Side-chain swaps in a minibinder against a nuclear transport factor 2 family protein

The target is a nuclear transport factor 2 family protein from Nocardiaceae.

Target sequence: MTTQIDVARAYLDALISHDGDSVAFAPDAVRYENGLKTGRSGKHLRNSLTRGPQYRIISAIRKLTTSVDGDVVHTEYLLDAAAFGRRLATVRVVEDFAIPPADLLIHRIDAKISFRRR

Starting binder sequence: EEFTEEEVELFERLLEAAEEVQETGSEEAEEELLEVYEEAKRKSKNKAFLEVVTYIYKVVMAGVAHSQ

The two are predicted to dock like this:
């Protein structure tokens, strides 16, 4: 049985796998990151995960925590960014997914990110 | 595997400036971030590199405007 957390986890897995088609986006899904609209639709988000160079530098997700409150899955995690064999940064992410249990699709993602070079 | 050594150095400087903006909110940190971003645009023709640096610049600066 698929849960809201399973749906959110599939998004996070796609950050590494770059398989945007594996994520259950609603057609009208939107994403905001630090207040900037970074996803305009399910199609745009799927294409971004598949081809976006900003995701191609992600090498690991660590220390993931999750909780659920109603329609929202709350996640916190660390992202390691690396290129050419060099670890460039660790990014701290707080990310909320609006995933109503009724359809189990991602309708909205709100992310806050902060950069740490260590 | 496409970033040149110069691009990697610019990226590291961008990340350092981004961290400082987020920690301090200082005008000096914001000016440095913009300076590195503009230098990256002048010195690179690598579309993937430029997309990543632009993404980071925009996300960091959106955080400044949105939160304060």
């Amino acid at each position: 049985m698929t849960t809201q957390i399973d749906v959110a986890r599939a998004y996070l897995d796609a950050l590494i796998s770059h398989d945007g088609d594996s994520v259950a986006f609603a057609p009208d899904a939107v994403r905001y990151e630090n207040g900037l609209k970074t996803g305009r639709s399910g199609k745009h988000l799927r294409n971004s995960l598949t081809r976006g160079p900003q995701y191609r530098i992600i090498s690991a997700i660590r220390k993931l925590t999750t909780s659920v409150d109603g329609d929202v899955v709350h996640t916190e995690y660390l992202l390691d960014a690396a290129a050419f064999g060099r670890r460039l940064a660790t990014v701290r992410v707080v990310e909320d997914f609006a995933i109503p249990p009724a359809d189990l699709l991602i309708h909205r993602i709100d992310a806050k990110i902060s950069f740490r070079r260590r | 595997e496409e970033f040149t050594e110069e691009e990697v150095e610019l990226f590291e400087r961008l990340l350092e400036a981004a961290e400082e903006v987020q920690e301090t909110g200082s005008e000096e940190a914001e000016e440095e971030l913009l300076e590195v971003y503009e230098e990256a645009k002048r010195k690179s023709k690598n579309k993937a590199f430029l997309e990543v640096v632009t993404y980071i610049y925009k996300v960091v600066m959106a955080g400044v405007a949105h939160s304060q």

All structures and outcomes here reflect a prediction model's view of the interface, and none is a laboratory measurement.

The first mutant carries E16L, and the starting design is the reference. E16, on helix 1 of the binder, lies against target R117 and forms a salt bridge with it. Set against the reference, the mutant is indistinguishable in predicted binding. Leucine gives up the charge pair but still touches R117, which suggests that the salt bridge is dispensable. The swap is not kept.

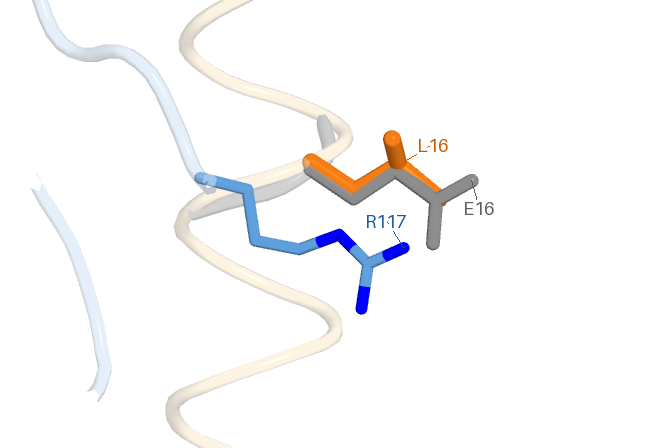
E16L beside target R117, with the old side chain in gray, the new one in orange and target residues in blue. Only one of the repeated predictions is pictured each time, with dashes for its possible hydrogen bonds; the text goes by what most predictions agree on, which may be fewer bonds.

The next mutant is L15Q/V59A. Binder L15, on helix 1, contacts target L88, A89 and F115, while V59, on helix 3, meets target E33, N34 and I113 and makes a backbone hydrogen bond to N34. Following these swaps, the binder is predicted to bind far more weakly, and both are dropped. The model finds no reliable placement for it. A polar group in a nonpolar patch and a shortened side chain could each be responsible, and this mutant cannot separate them.

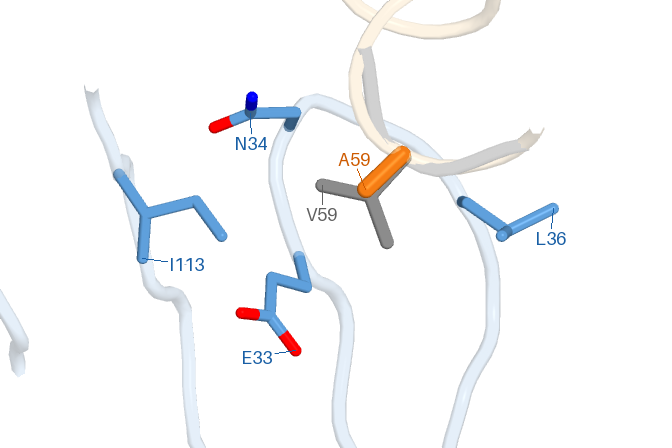
V59A near target E33, N34, L36 and I113, with the mutant laid onto the reference pose.

L15R changes only the leucine that rests on target L88, A89 and F115. Carrying it, the binder is expected to bind far worse than the reference, which stays unchanged. Again no dependable pose emerges. Together with the glutamine mutant, this suggests that position 15 needs a hydrophobic side chain, probably because a polar or charged group is costly to bury among these residues.

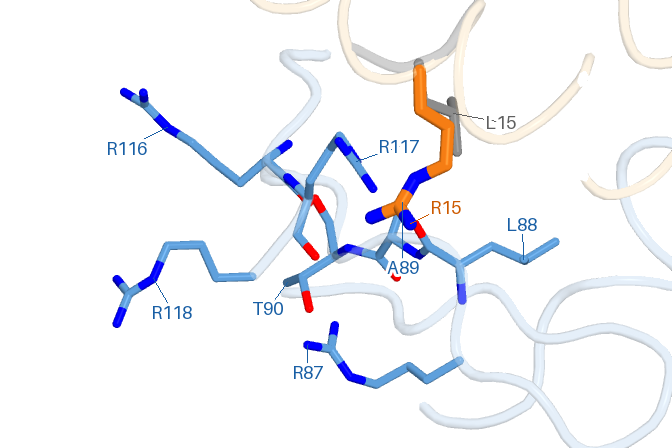
L15R laid onto the reference pose, among target R87, L88, A89, T90, R116, R117 and R118.

K58S shortens a helix 3 lysine that only grazes target L36. For this mutant, the predicted strength of binding persists, and the swap is not adopted. Serine is just as marginal a neighbor of L36. Elsewhere, binder E2 reaches target F84, and V59 loses its backbone hydrogen bond to target N34. Position 58 appears too peripheral to matter much.

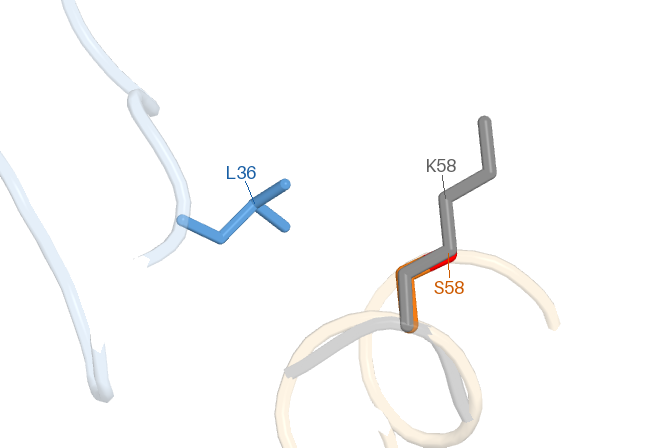
K58S next to target L36.

V60Y puts a large aromatic ring on helix 3, where the valine sits against target F115. Compared with the reference, its modelled binding is far inferior, and it is discarded. The binder no longer docks in a trustworthy way. The likely reason is that the space beside F115 suits a compact side chain and cannot accommodate tyrosine.

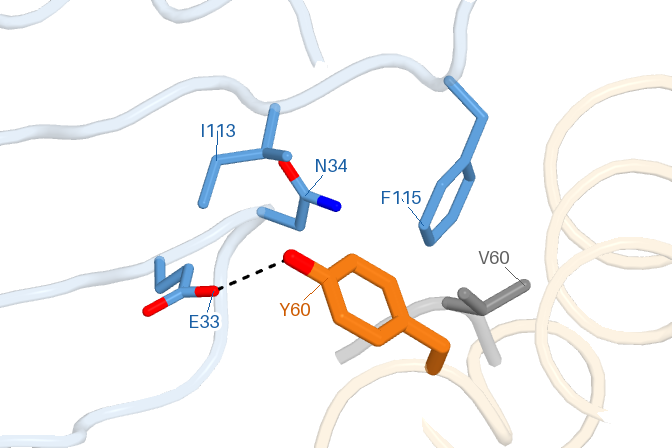
V60Y with target E33, N34, I113 and F115.

E16I/E51D alters both contacting helices. Binder E16 touches and pairs with target R117, and E51, on helix 3, leans on target P53. With these swaps, the binder is predicted to bind more weakly, so neither is retained. I16 still touches R117 without the salt bridge, and D51 still touches P53. Since E16L loses the same bridge harmlessly, the contacts do not explain the decline. Isoleucine and aspartate both favor helices less than glutamate does, which may contribute.

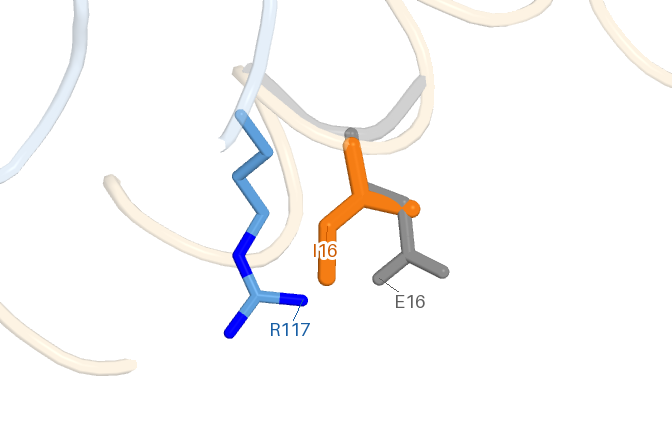
E16I, from the double mutant, beside target R117.

Y55T replaces a helix 3 tyrosine that hydrogen-bonds to target E33 and lies along E33 and Q54. This binder is expected to bind worse than the reference and is set aside. Threonine hardly reaches E33, and other contacts shift: binder V52 moves from target P53 to Q54, V59 gains F115 but loses its bond to N34, and E19 leaves F115. Threonine has a hydroxyl too, but apparently lacks the reach and broad surface of the ring.

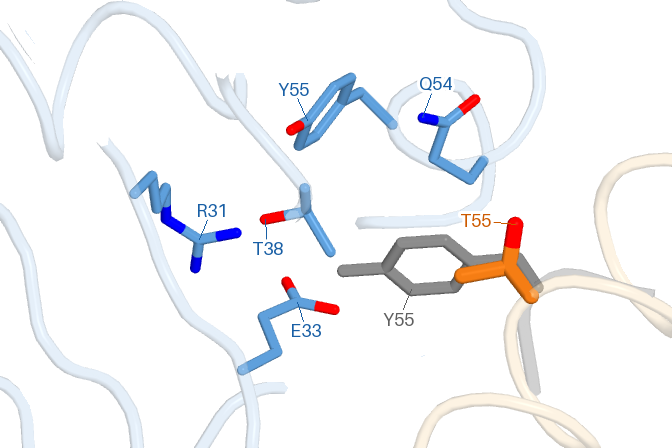
Binder Y55T among the target's R31, E33, T38, Q54 and Y55.

F3W/V52I enlarges two hydrophobic residues. F3, in the binder's N-terminal loop, contacts target F84, and V52, on helix 3, contacts target P53. For this mutant, the computed strength of binding grows, and it becomes the reference. W3 spans target F84 and L88, while I52 covers P53, Q54 and I57. Binder E2 also gains contact with F84 as V8 loses it. Both larger side chains plausibly fill spare room along nonpolar surface, but neither can be credited alone.

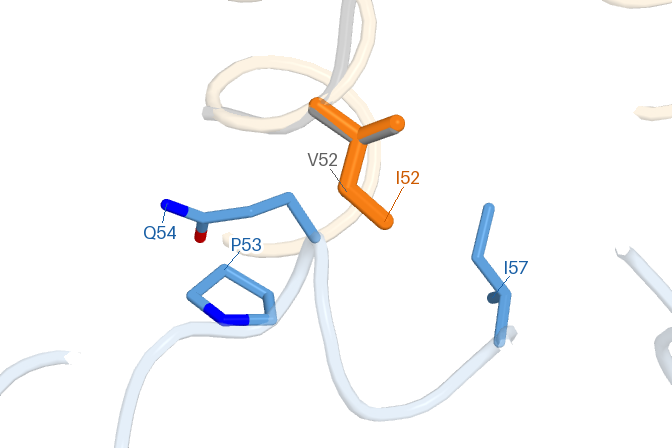
V52I, from the double mutant, against target P53, Q54 and I57.

E2P changes the loop glutamate that now touches target F84. Measured against the new reference in the model, its predicted binding is superior, and the swap is carried forward. P2 keeps the contact with F84, while binder L15 gains target R117 and V59 gains F115. Proline's nonpolar ring is probably a better partner for phenylalanine than a charged side chain is, and it may also stiffen the loop next to W3.

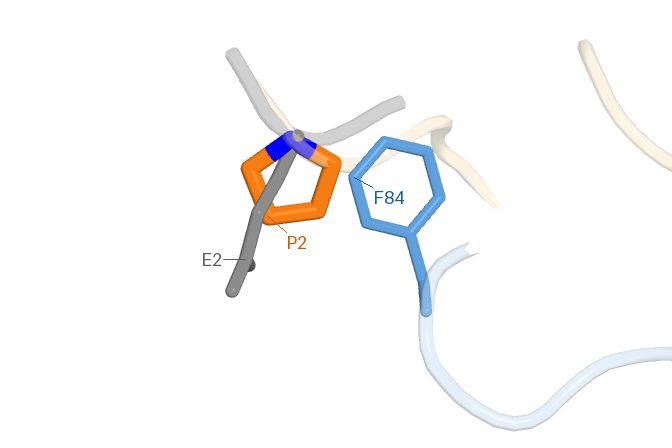
E2P against target F84.

E12Y falls on helix 1, at a glutamate that in the current reference only brushes target R117. Following the swap, the binder is predicted to bind more strongly, and this mutant takes over as the reference. Y12 hydrogen-bonds to the backbone of target R87 and lies against L88 and R117, although binder L15 loses touch with F115. Tyrosine seems well matched to this strand, offering a ring for the leucine and arginine side chains and a hydroxyl for the exposed backbone.

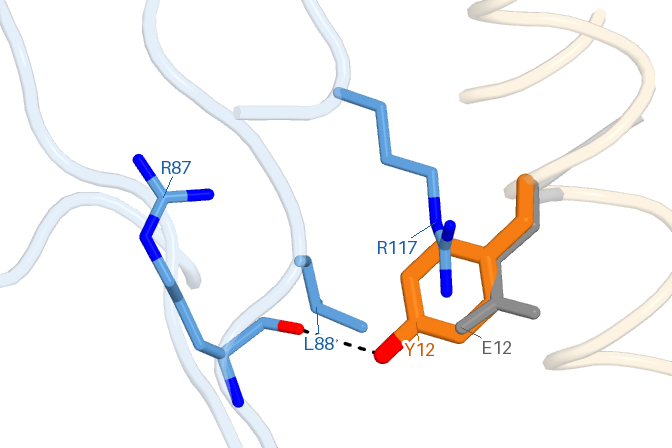
E12Y with target R87, L88 and R117.

E9S replaces a helix 1 glutamate that has no lasting contact with the target. Carrying it, the binder is expected to bind like the reference, and the swap is left out. Serine makes no stable contact either, and the only gain is between binder Q22 and target S114. The position apparently lies outside the interface.

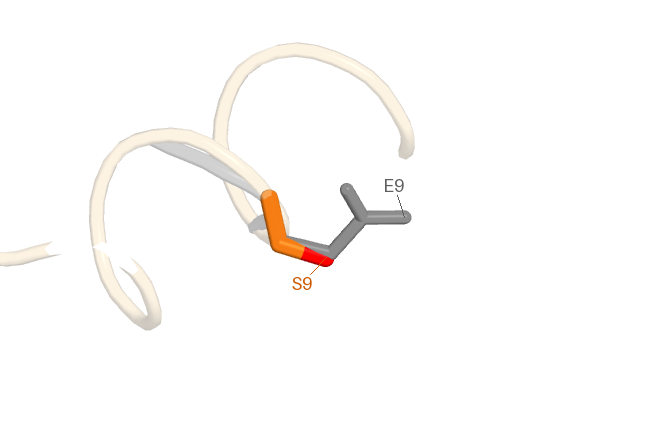
E9S, with no target residue close enough to be drawn.

Y55Q returns to the binder tyrosine that bonds to target E33 and covers E33 and Q54. For this mutant, the predicted strength of binding shrinks sharply, and the reference stands. The model cannot settle on a convincing complex. Glutamine, like threonine, can donate a hydrogen bond, so the two results suggest that polarity alone is insufficient and that the aromatic ring matters.

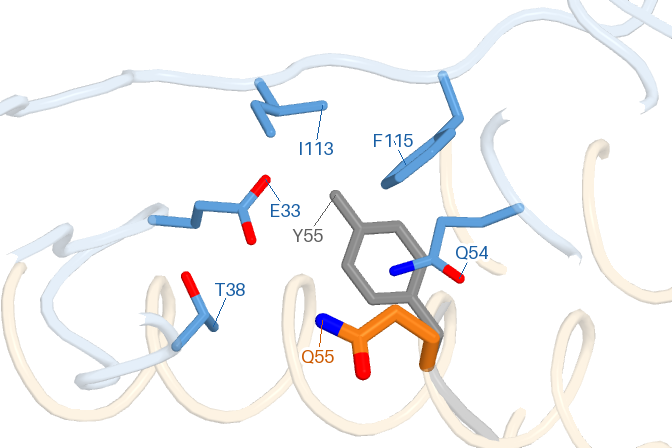
Y55Q laid onto the reference pose, near target E33, T38, Q54, I113 and F115.

F11R puts a charge on helix 1, where the phenylalanine rests on target L88. Set against the reference, the mutant is far inferior in modelled binding and is not kept. The binder adopts a different pose, in which R11 forms a salt bridge with target E33 and touches F115. Losing a hydrophobic partner for L88 probably undermines the original arrangement, and the new charge pair does not make up for it.

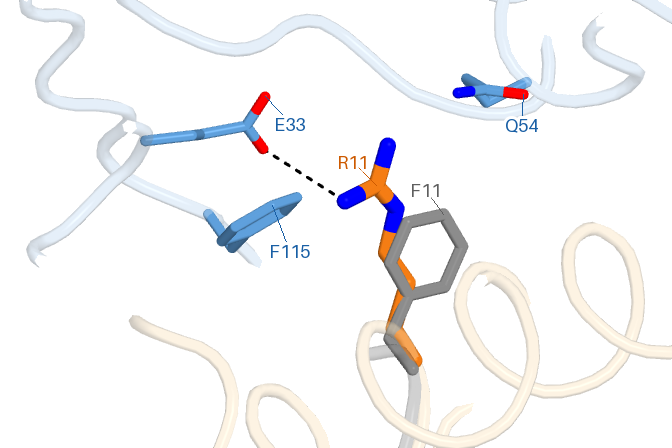
F11R near target E33, Q54 and F115, with the reference binder laid onto the new pose.

G63M adds a side chain to a helix 3 glycine whose backbone hydrogen-bonds to the backbone of target N34. After this swap, the binder is predicted to bind more weakly, and the glycine is retained. M63 touches N34, but the backbone bond is gone, and new contacts from binder Q22 to target S114 and from V59 to I113 do not compensate. Glycine likely lets the helix approach this target loop more closely than methionine allows.

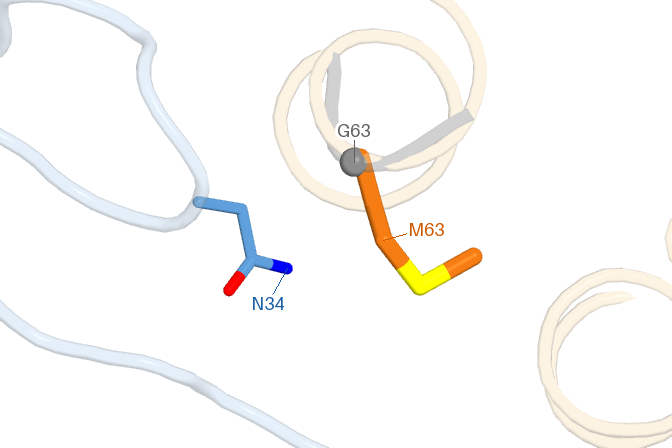
G63M beside target N34.

H66N changes a histidine near the end of helix 3 that lies against target G35. Carrying it, the binder is expected to bind much as the reference does, so it is not taken up. N66 trades the G35 contact for a hydrogen bond to the backbone of target N34. At this edge of the interface, the two interactions seem roughly equivalent.

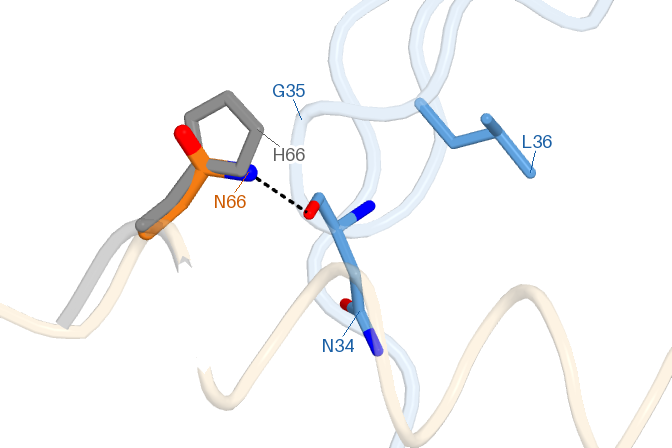
H66N near target N34, G35 and L36.

E16D/H66N combines that swap at the G35 contact with a shorter acid in place of the glutamate that touches and pairs with target R117. For this mutant, the computed strength of binding persists, and the reference is unchanged. D16 keeps only the salt bridge, and N66 again bonds to the backbone of target N34. Binder Q22, Y55 and A62 gain contacts with target S114, F115 and N34, respectively, without evident benefit. Both swapped positions appear tolerant.

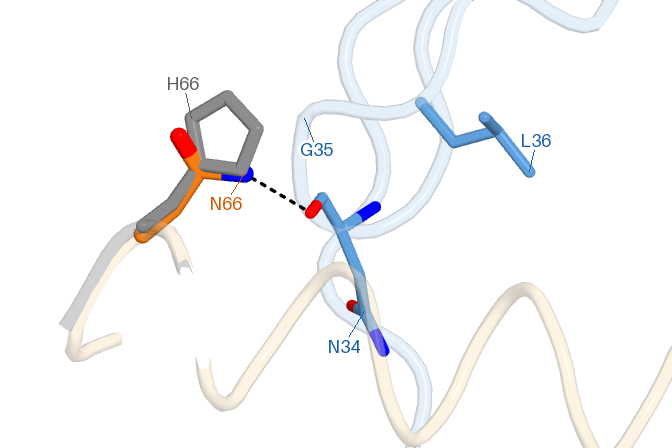
H66N, from the double mutant, near target N34, G35 and L36.

Y12Q/I56Y removes one tyrosine and introduces another. Binder Y12 bonds to the backbone of target R87 and covers L88 and R117, while I56, on helix 3, contacts target F115. Relative to the reference, predicted binding is inferior, and neither swap is kept. Q12 preserves the hydrogen bond but loses L88 and R117, and Y56 touches target I113 as well as F115. Binder L15 shifts from A89 and R117 to F115, V59 loses its bond to N34, and W3 and V8 gain I57 and L88, respectively. The missing ring at 12, crowding at 56, or both may account for the result.

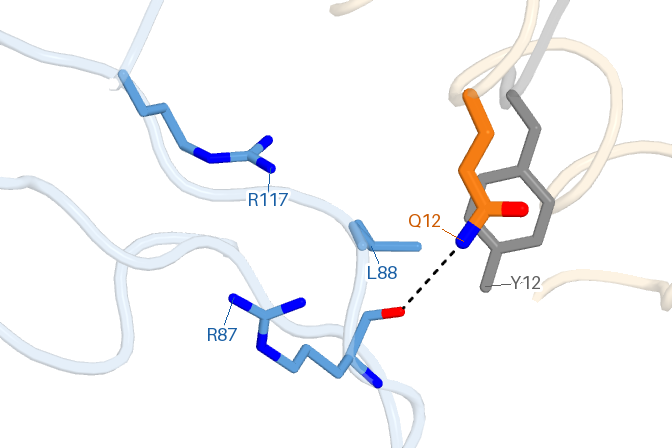
Y12Q, from the double mutant, with target R87, L88 and R117.

The best design overall is E2P/F3W/E12Y/V52I. It is predicted to bind far better than the starting design, with a confidently modelled interface.

Final binder sequence: EPWTEEEVELFYRLLEAAEEVQETGSEEAEEELLEVYEEAKRKSKNKAFLEIVTYIYKVVMAGVAHSQ

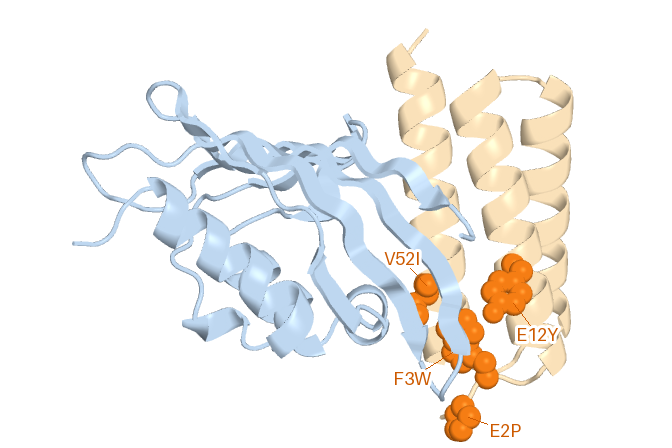
The final complex, with the target in pale blue, the binder in pale orange and side chains that differ from the start as orange spheres.

The predictions favor a binder that covers the target's F84, L88 and A89 with nonpolar side chains: proline at 2, tryptophan at 3, phenylalanine at 11 and leucine at 15. Tyrosine at 12 extends this cover to target R117 and bonds to the R87 backbone. On helix 3, they favor isoleucine at 52 against target P53, Q54 and I57 (tested only together with W3), tyrosine at 55 for E33 and Q54, aliphatic residues at 56, 59 and 60 around F115, and glycine at 63 against the N34 backbone.

Binder Q22 bonds to the backbone of target I113 and F115, and E5 and E19 pair with target R86 and R116, but these positions are untested. Binder positions 9, 58 and 66 tolerate the swaps tried, and 16 accepts leucine or aspartate. The predictions argue against a charge at 11, polar or charged residues at 15, loss of the ring at 55, and bulk at 60 or 63.